Minibinder variants against cytochrome c

The target is cytochrome c from Pseudomonadota.

Target sequence: MRQRPTRPLRQLGAVWPWALLLCAAAQAQNANPQQGEQIANNGLPPSVASCASCHGSKGQGMAAFPPLAGQGASYLRSQLDAFADGARGNPIMAPIAKGLTPQQRADVATYFASLPSGIAASPGQADAKDKGAWLVERGRMQDGIPACSSCHGPGGAGVGAHFPAIAKLSASYMQEQIDAWKKGSRPPGPLGLMEGIAKKLSSDDVNAIAQYYAGASGAAKP

Starting binder sequence: DFVFKLIEYVFVITGEKSAQGYMQRQISKYVLRELDLIEDEKERKKKANKTIKYIKSLIKNKRDQATKDSIKSMKILIKRIKKLIQ

Predicted complex (target, then binder):
Amino acid sequence: MRQRPTRPLRQLGAVWPWALLLCAAAQAQNANPQQGEQIANNGLPPSVASCASCHGSKGQGMAAFPPLAGQGASYLRSQLDAFADGARGNPIMAPIAKGLTPQQRADVATYFASLPSGIAASPGQADAKDKGAWLVERGRMQDGIPACSSCHGPGGAGVGAHFPAIAKLSASYMQEQIDAWKKGSRPPGPLGLMEGIAKKLSSDDVNAIAQYYAGASGAAKP
Amino acid sequence: DFVFKLIEYVFVITGEKSAQGYMQRQISKYVLRELDLIEDEKERKKKANKTIKYIKSLIKNKRDQATKDSIKSMKILIKRIKKLIQ
Repeated sequence: MRQRPTRPLRQLGAVWPWALLLCAAAQAQNANPQQGEQIANNGLPPSVASCASCHGSKGQGMAAFPPLAGQGASYLRSQLDAFADGARGNPIMAPIAKGLTPQQRADVATYFASLPSGIAASPGQADAKDKGAWLVERGRMQDGIPACSSCHGPGGAGVGAHFPAIAKLSASYMQEQIDAWKKGSRPPGPLGLMEGIAKKLSSDDVNAIAQYYAGASGAAKP
Repeated sequence: DFVFKLIEYVFVITGEKSAQGYMQRQISKYVLRELDLIEDEKERKKKANKTIKYIKSLIKNKRDQATKDSIKSMKILIKRIKKLIQ
């Protein structure tokens, strides 16, 4: 007889911890890609321009504006956060990122990460006569430069949430980022890995890498 | 210094298991290739022993930040380094 009255109280007590966990999980802010899509397409007028107006309607990039489609969400979010707090300088992206809340940065990052990158994760082949192919597939290990594909994946398609795709970056954008690491105007990245590599790459190295990826993405002739 | 930073980053990376497996294979290749490029046998053995010591310290001191697969992969890497410098 006593078990039935106490069961509702125990059930209520058990539900209380579960209800708090569910509410906390809902408030712990899963990124909302539908909100990210709205911001990407419409911006936040009047102060935040649409992402698509510079990065393309599918996040494919254009000219000096890098592609965003298919990049890791954690990578994109961390870059928006770095632009917003001034750790990564850029006269265009810094005010845009500052105009977004931390939640909105996560939302747009998740949205763009959900889009197809258009990069095939196809292994390339090293070629000692092609500086770019050699750097990408073998590196320059006597200088402490690993193969780009060892971290950025086959075809430069990225690896997981932490190693971004680089295959569709323009030569000028790659140069700008390498220079930013050399100058200290871009955060070193995890454990200073990319900063350390950037300091060892010449402008000629970066141009060769970019040309290799451009050829691999469909401009190459047999 | 750079290679030790890379080993540490790969050892404690969590998340997508396929991404971690790829990175563990790539770091193993990099470590063994770097050692194999050292022509002086004494210097190669010295670097190899430093690398083994570093990996063992990671397993001892950062085990709770690593997956079981990461720990297994690093133990396999230690065995491959030892075989290289026999």

All structures and binding outcomes described here are computed, not measured.

1. Binder Phe2 to Arg is predicted to bind worse than the starting sequence. Phe2, in the first helix, rests against target Pro146, Leu193 and Ile197, whereas the Arg mutant cannot be placed reliably. Those three target residues are nonpolar, so a charged side chain is probably a poor substitute for the ring. The starting design remains the parent sequence.

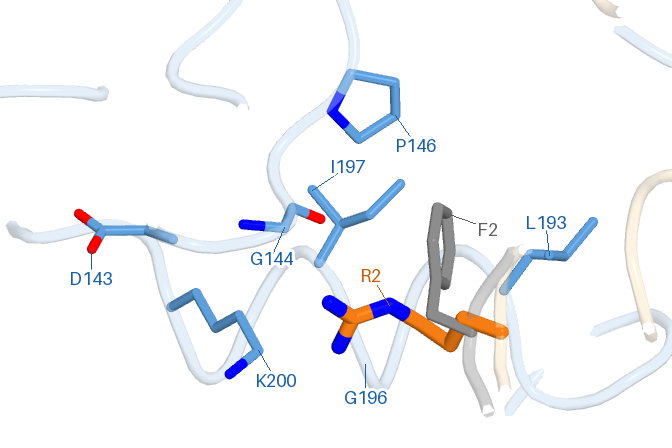
Binder Phe2 (gray) to Arg (orange), with target residues in blue, including Pro146, Leu193 and Ile197. Here and below, any dashes link polar atoms that lie close in one sampled model; the text follows the consensus of the predictions, so the two can differ.

2. Tyr22 to Leu, in the binder's second helix, scores far below the parent sequence. Tyr22 hydrogen-bonds to the backbone of target Ser149 and lies against Gly153, Pro154 and Val159. The mutant gives no dependable bound model, but Leu has neither a hydroxyl nor a broad, flat ring, and either loss could matter. Tyr22 stays.

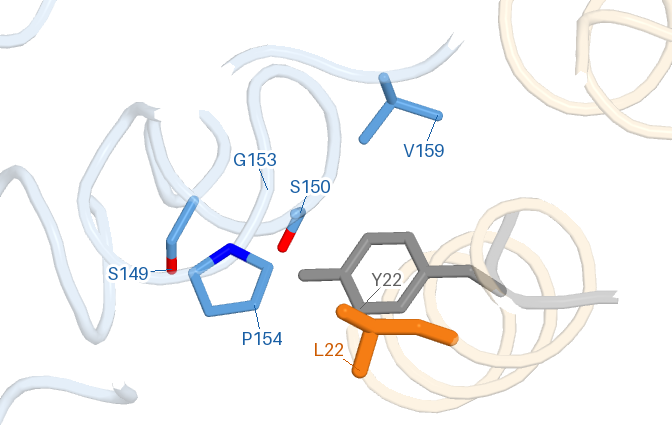
Binder Tyr22 to Leu, with target Ser149, Ser150, Gly153, Pro154 and Val159.

3. Ala19 to Glu, also in the second helix, scores about level with the parent sequence. Ala touches only target Val159. Glu also reaches Gly160, His162 and Phe163, with hydrogen bonds to the Ala161 and His162 backbones and the His162 side chain, while binder Ile13 gains target Leu191. The cost of stripping water from a carboxylate may cancel these gains. The change is not kept.

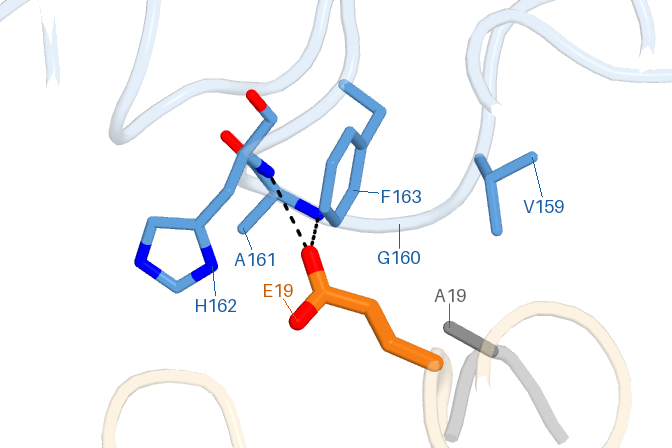
Binder Ala19 to Glu, with target residues Val159 through Phe163.

4. Met23 to Lys is disfavored by the calculation. From the second helix, Met23 fits against target Cys151, Val159 and Phe163; with Lys, the bound arrangement is uncertain. The two side chains have similar reach, so the likely difficulty is bringing a positive charge into a nonpolar patch. Met23 is retained.

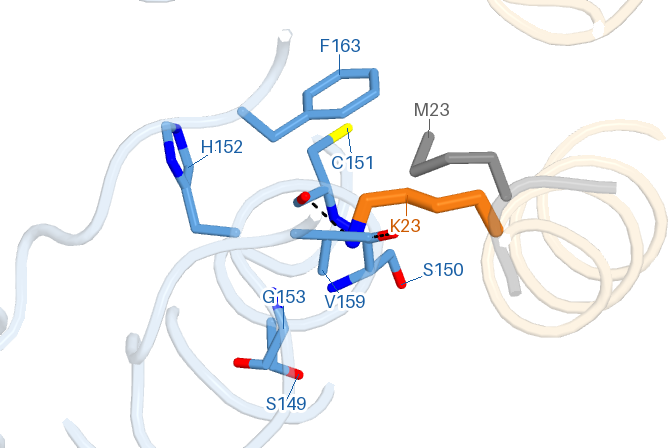
Binder Met23 to Lys, among target residues including Cys151, Val159 and Phe163.

5. With Thr14 to Val, in the loop between the binder's first two helices, predicted binding is stronger. Thr only grazes target His162, while Val settles against Phe163, and binder Leu6 picks up target Cys151. Val keeps the branched shape of Thr but has a methyl in place of the hydroxyl, which plausibly suits the aromatic neighbor. This mutant becomes the parent sequence.

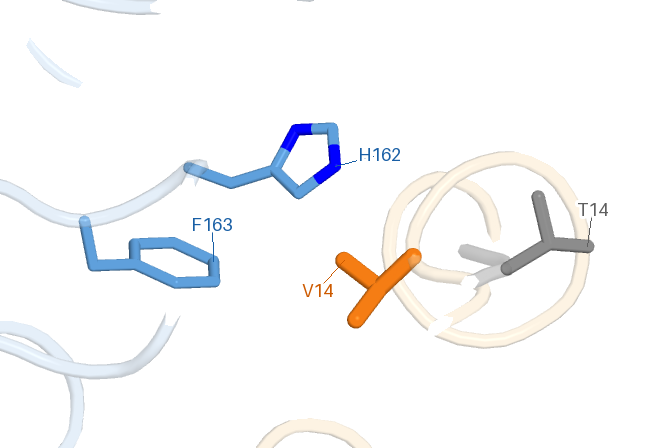
Binder Thr14 to Val, beside target His162 and Phe163.

6. Tyr30 to Gln, in the second helix, scores above the parent sequence. Both residues contact target Met141 and Pro146, but Gln adds hydrogen bonds to Ser150 and the backbone of Ala147. Elsewhere, binder Phe2 gains target Gly144, and binder Leu6 and Glu34 gain Met141; Leu6 leaves target Cys151, and binder Tyr9 loses its contact and hydrogen bond with His162. The amide appears to satisfy polar groups that the ring does not. Gln30 is carried forward.

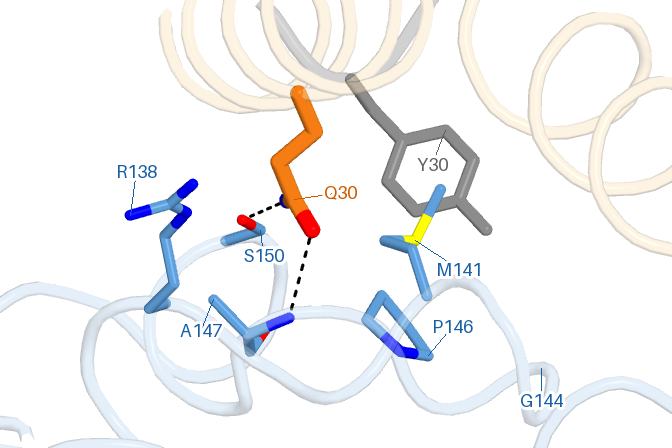
Binder Tyr30 to Gln, with target residues including Met141, Pro146, Ala147 and Ser150.

7. Tyr9 to Glu gives a poorer predicted binder. Tyr9 extends from the first helix across target Phe163, Pro190 and Leu193. Glu retains Phe163 and Leu193 but loses Pro190, although binder Ala19 gains target Val159. A smaller, charged side chain probably covers this hydrophobic surface less well. The parent sequence keeps Tyr9.

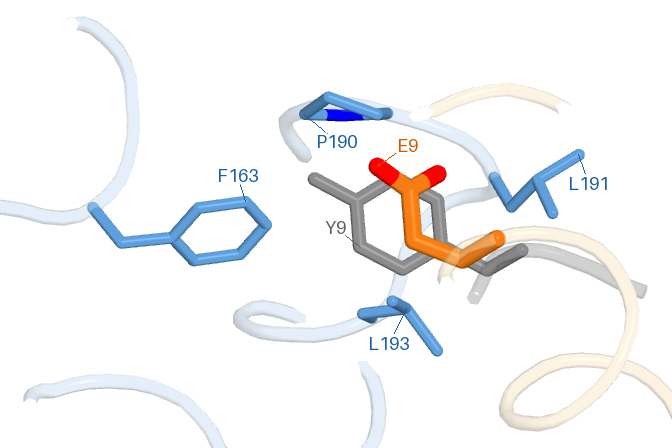
Binder Tyr9 to Glu, with target Phe163, Pro190, Leu191 and Leu193.

8. Phe2 to Tyr is predicted to bind worse. Phe2 now contacts target Gly144, Pro146, Leu193 and Ile197. Tyr keeps the last two and hydrogen-bonds to the Leu193 backbone, but gives up Gly144 and Pro146; binder Glu8 also loses target Leu191. Together with the Arg mutant, this suggests that the site prefers a wholly nonpolar side chain, even when a hydrogen bond is available. Phe2 stays.

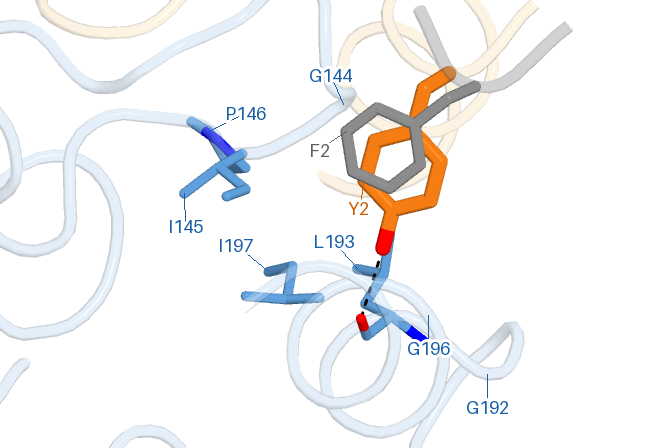
Binder Phe2 to Tyr, near target residues including Gly144, Pro146, Leu193 and Ile197.

9. Glu8 to Tyr, in the first helix, is favored by the calculation. Either residue touches target Leu191, but an aromatic ring is presumably a better partner for leucine than a carboxylate is. Binder Lys5 may contribute too, as it gains contacts with target Leu191 and Leu193 and a hydrogen bond to the Leu191 backbone. Binder Ile13 loses its contact with Leu191. Tyr8 joins the parent sequence.

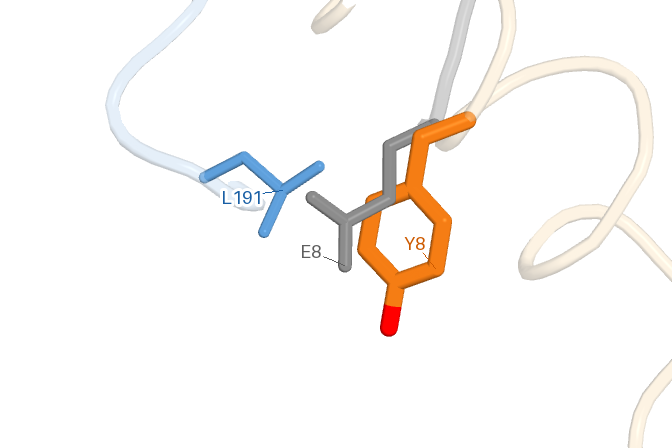
Binder Glu8 to Tyr, next to target Leu191.

10. Ile13 to Glu leaves predicted binding essentially unchanged. In the parent sequence, this first-helix residue has no consistent contact with the target, while Glu reaches target Leu191. A charged side chain touching a leucine probably offers little. Ile13 is retained.

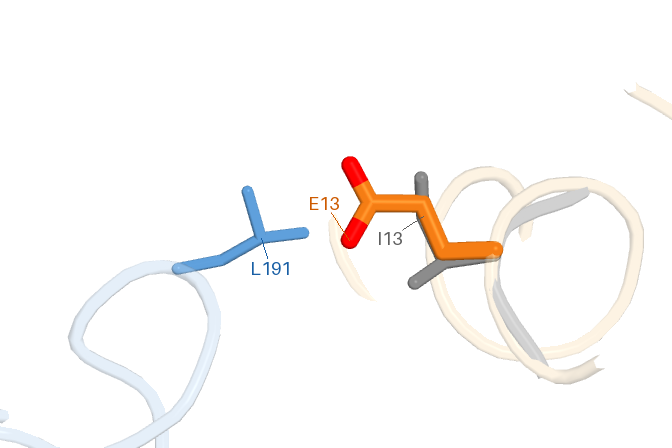
Binder Ile13 to Glu, next to target Leu191.

11. Gln30 to Tyr, which restores the starting residue, scores far below the parent sequence. Tyr still meets target Met141 and Pro146, but the hydrogen bonds from this position to Ala147 and Ser150 disappear. Binder Phe2 loses target Gly144, and binder Lys5 loses Leu193 and its bond to Leu191. New contacts from binder Met23 to Val159 and binder Leu37 to Met141 do not compensate, nor does a hydrogen bond from binder Gln26 to Ser150. As in mutant 6, the amide at position 30 seems valuable, and Gln stays.

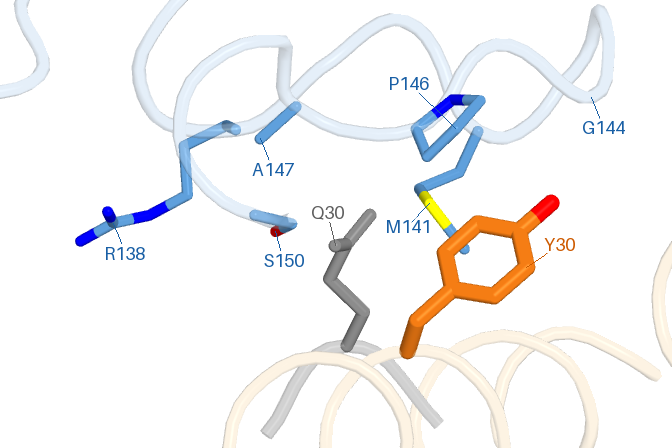
Binder Gln30 to Tyr, with target residues including Met141, Pro146, Ala147 and Ser150.

12. Glu34 to Tyr, in the second helix, is predicted to bind about as well as the parent sequence. Tyr keeps the contact with target Met141 and adds Gln142, and binder Gln30 now also rests against Ala147. However, binder Lys5 loses its hold on target Leu191 and Leu193, so gains and losses may balance. The change is set aside.

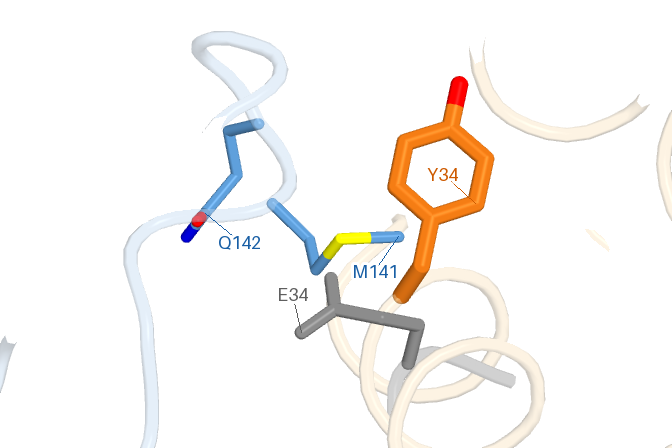
Binder Glu34 to Tyr, beside target Met141 and Gln142.

13. With Gln20 to Leu, in the second helix, predicted binding is weaker. Neither side chain makes a lasting contact with the target, so the contacts do not explain this result. Gln20 stays.

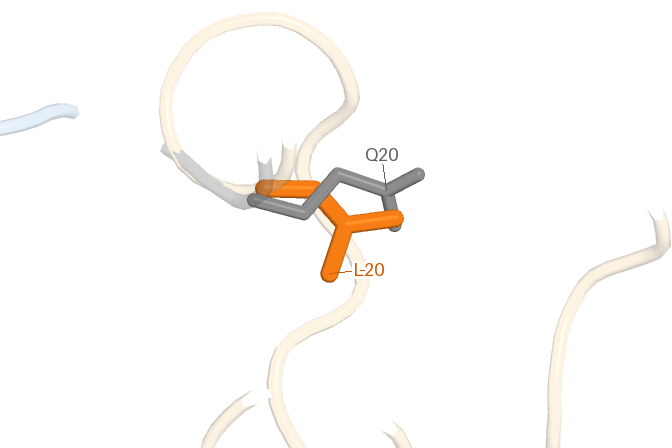
Binder Gln20 to Leu, with no target residue close enough to be drawn.

14. Val3 to Ala, in the first helix, scores about the same as the parent sequence. Both residues merely brush target Met141, which suggests a peripheral position. Binder Phe2, Lys17 and Met23 gain target Met141, His162 and Val159, respectively, while binder Glu16 lets go of Gly160 and Ala161. Val3 is kept.

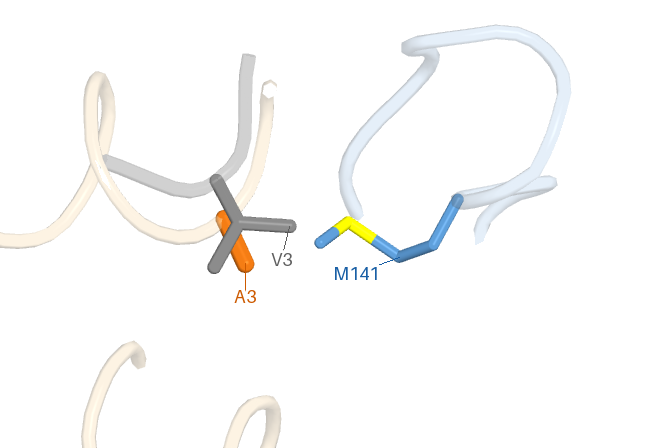
Binder Val3 to Ala, near target Met141.

15. Leu6 to Phe is a poorer predicted binder. Leu6, in the first helix, lies against target Met141 and Pro146. Phe keeps Pro146 but trades Met141 for Cys151 and Leu193. Binder Val3 gains Met141, while binder Lys5 loses its hydrogen bond to Leu191 and binder Ala19 loses Val159. The bulkier ring may disturb the fit of its neighbors. Leu6 remains.

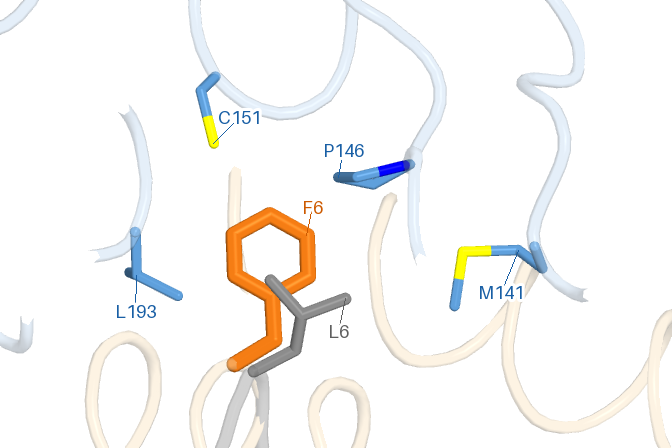
Binder Leu6 to Phe, with target Met141, Pro146, Cys151 and Leu193.

16. Tyr9 to Gln is predicted to bind much worse. Tyr9 here spans target Phe163, Pro190, Leu191 and Leu193, whereas Gln reaches only the leucines. Binder Lys5 also loses its contacts and hydrogen bond with those leucines, although binder Met23 gains Val159. Since neutral Gln and charged Glu are both disfavored, loss of the ring is a likelier cause than charge alone. Tyr9 stays.

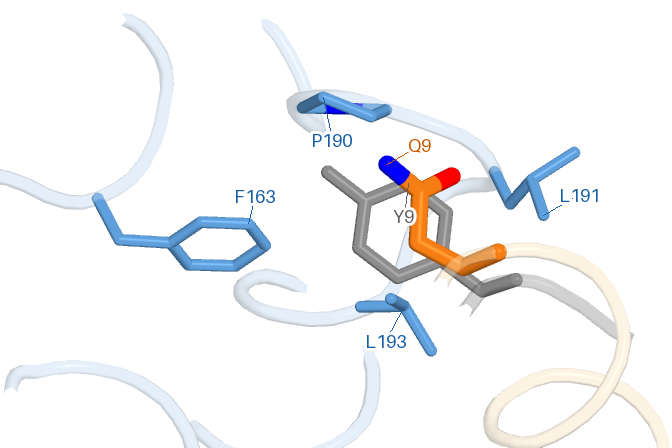
Binder Tyr9 to Gln, with target Phe163, Pro190, Leu191 and Leu193.

The best predicted binder of the series is mutant 9, which combines Glu8 to Tyr, Thr14 to Val and Tyr30 to Gln. It scores far above the starting sequence, and its interface is modelled with confidence.

Final binder sequence: DFVFKLIYYVFVIVGEKSAQGYMQRQISKQVLRELDLIEDEKERKKKANKTIKYIKSLIKNKRDQATKDSIKSMKILIKRIKKLIQ

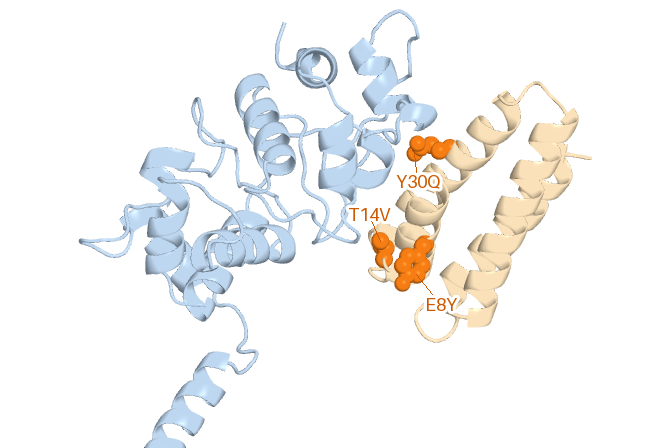
The whole final complex, with the target in pale blue, the binder in pale orange and the side chains that differ from the start as orange spheres.

Against this target, the predictions favor nonpolar side chains of suitable size over the hydrophobic surface. Binder Phe2 covers target Pro146 and Ile197, and binder Leu6 covers Met141 and Pro146. Binder Tyr8 and Tyr9 lay aromatic rings against the target's Leu191 loop, while Tyr9, Val14 and Met23 converge on target Phe163.

They also favor well-placed hydrogen bonds around target Ala147 to Ser150. Binder position 30 does better with the Gln amide, which bonds to both residues, and position 22 with Tyr, which combines broad contact with a bond to the target's Ser149 backbone.

The calculations disfavor added charge or polarity at binder position 2, Lys at 23, removal of the ring at 9 or 22, an aromatic ring at 6 or 30, and Leu at 20. The changes tried at 3, 13, 19 and 34 are roughly neutral, even where they add contacts, so extra contacts alone do not imply stronger predicted binding.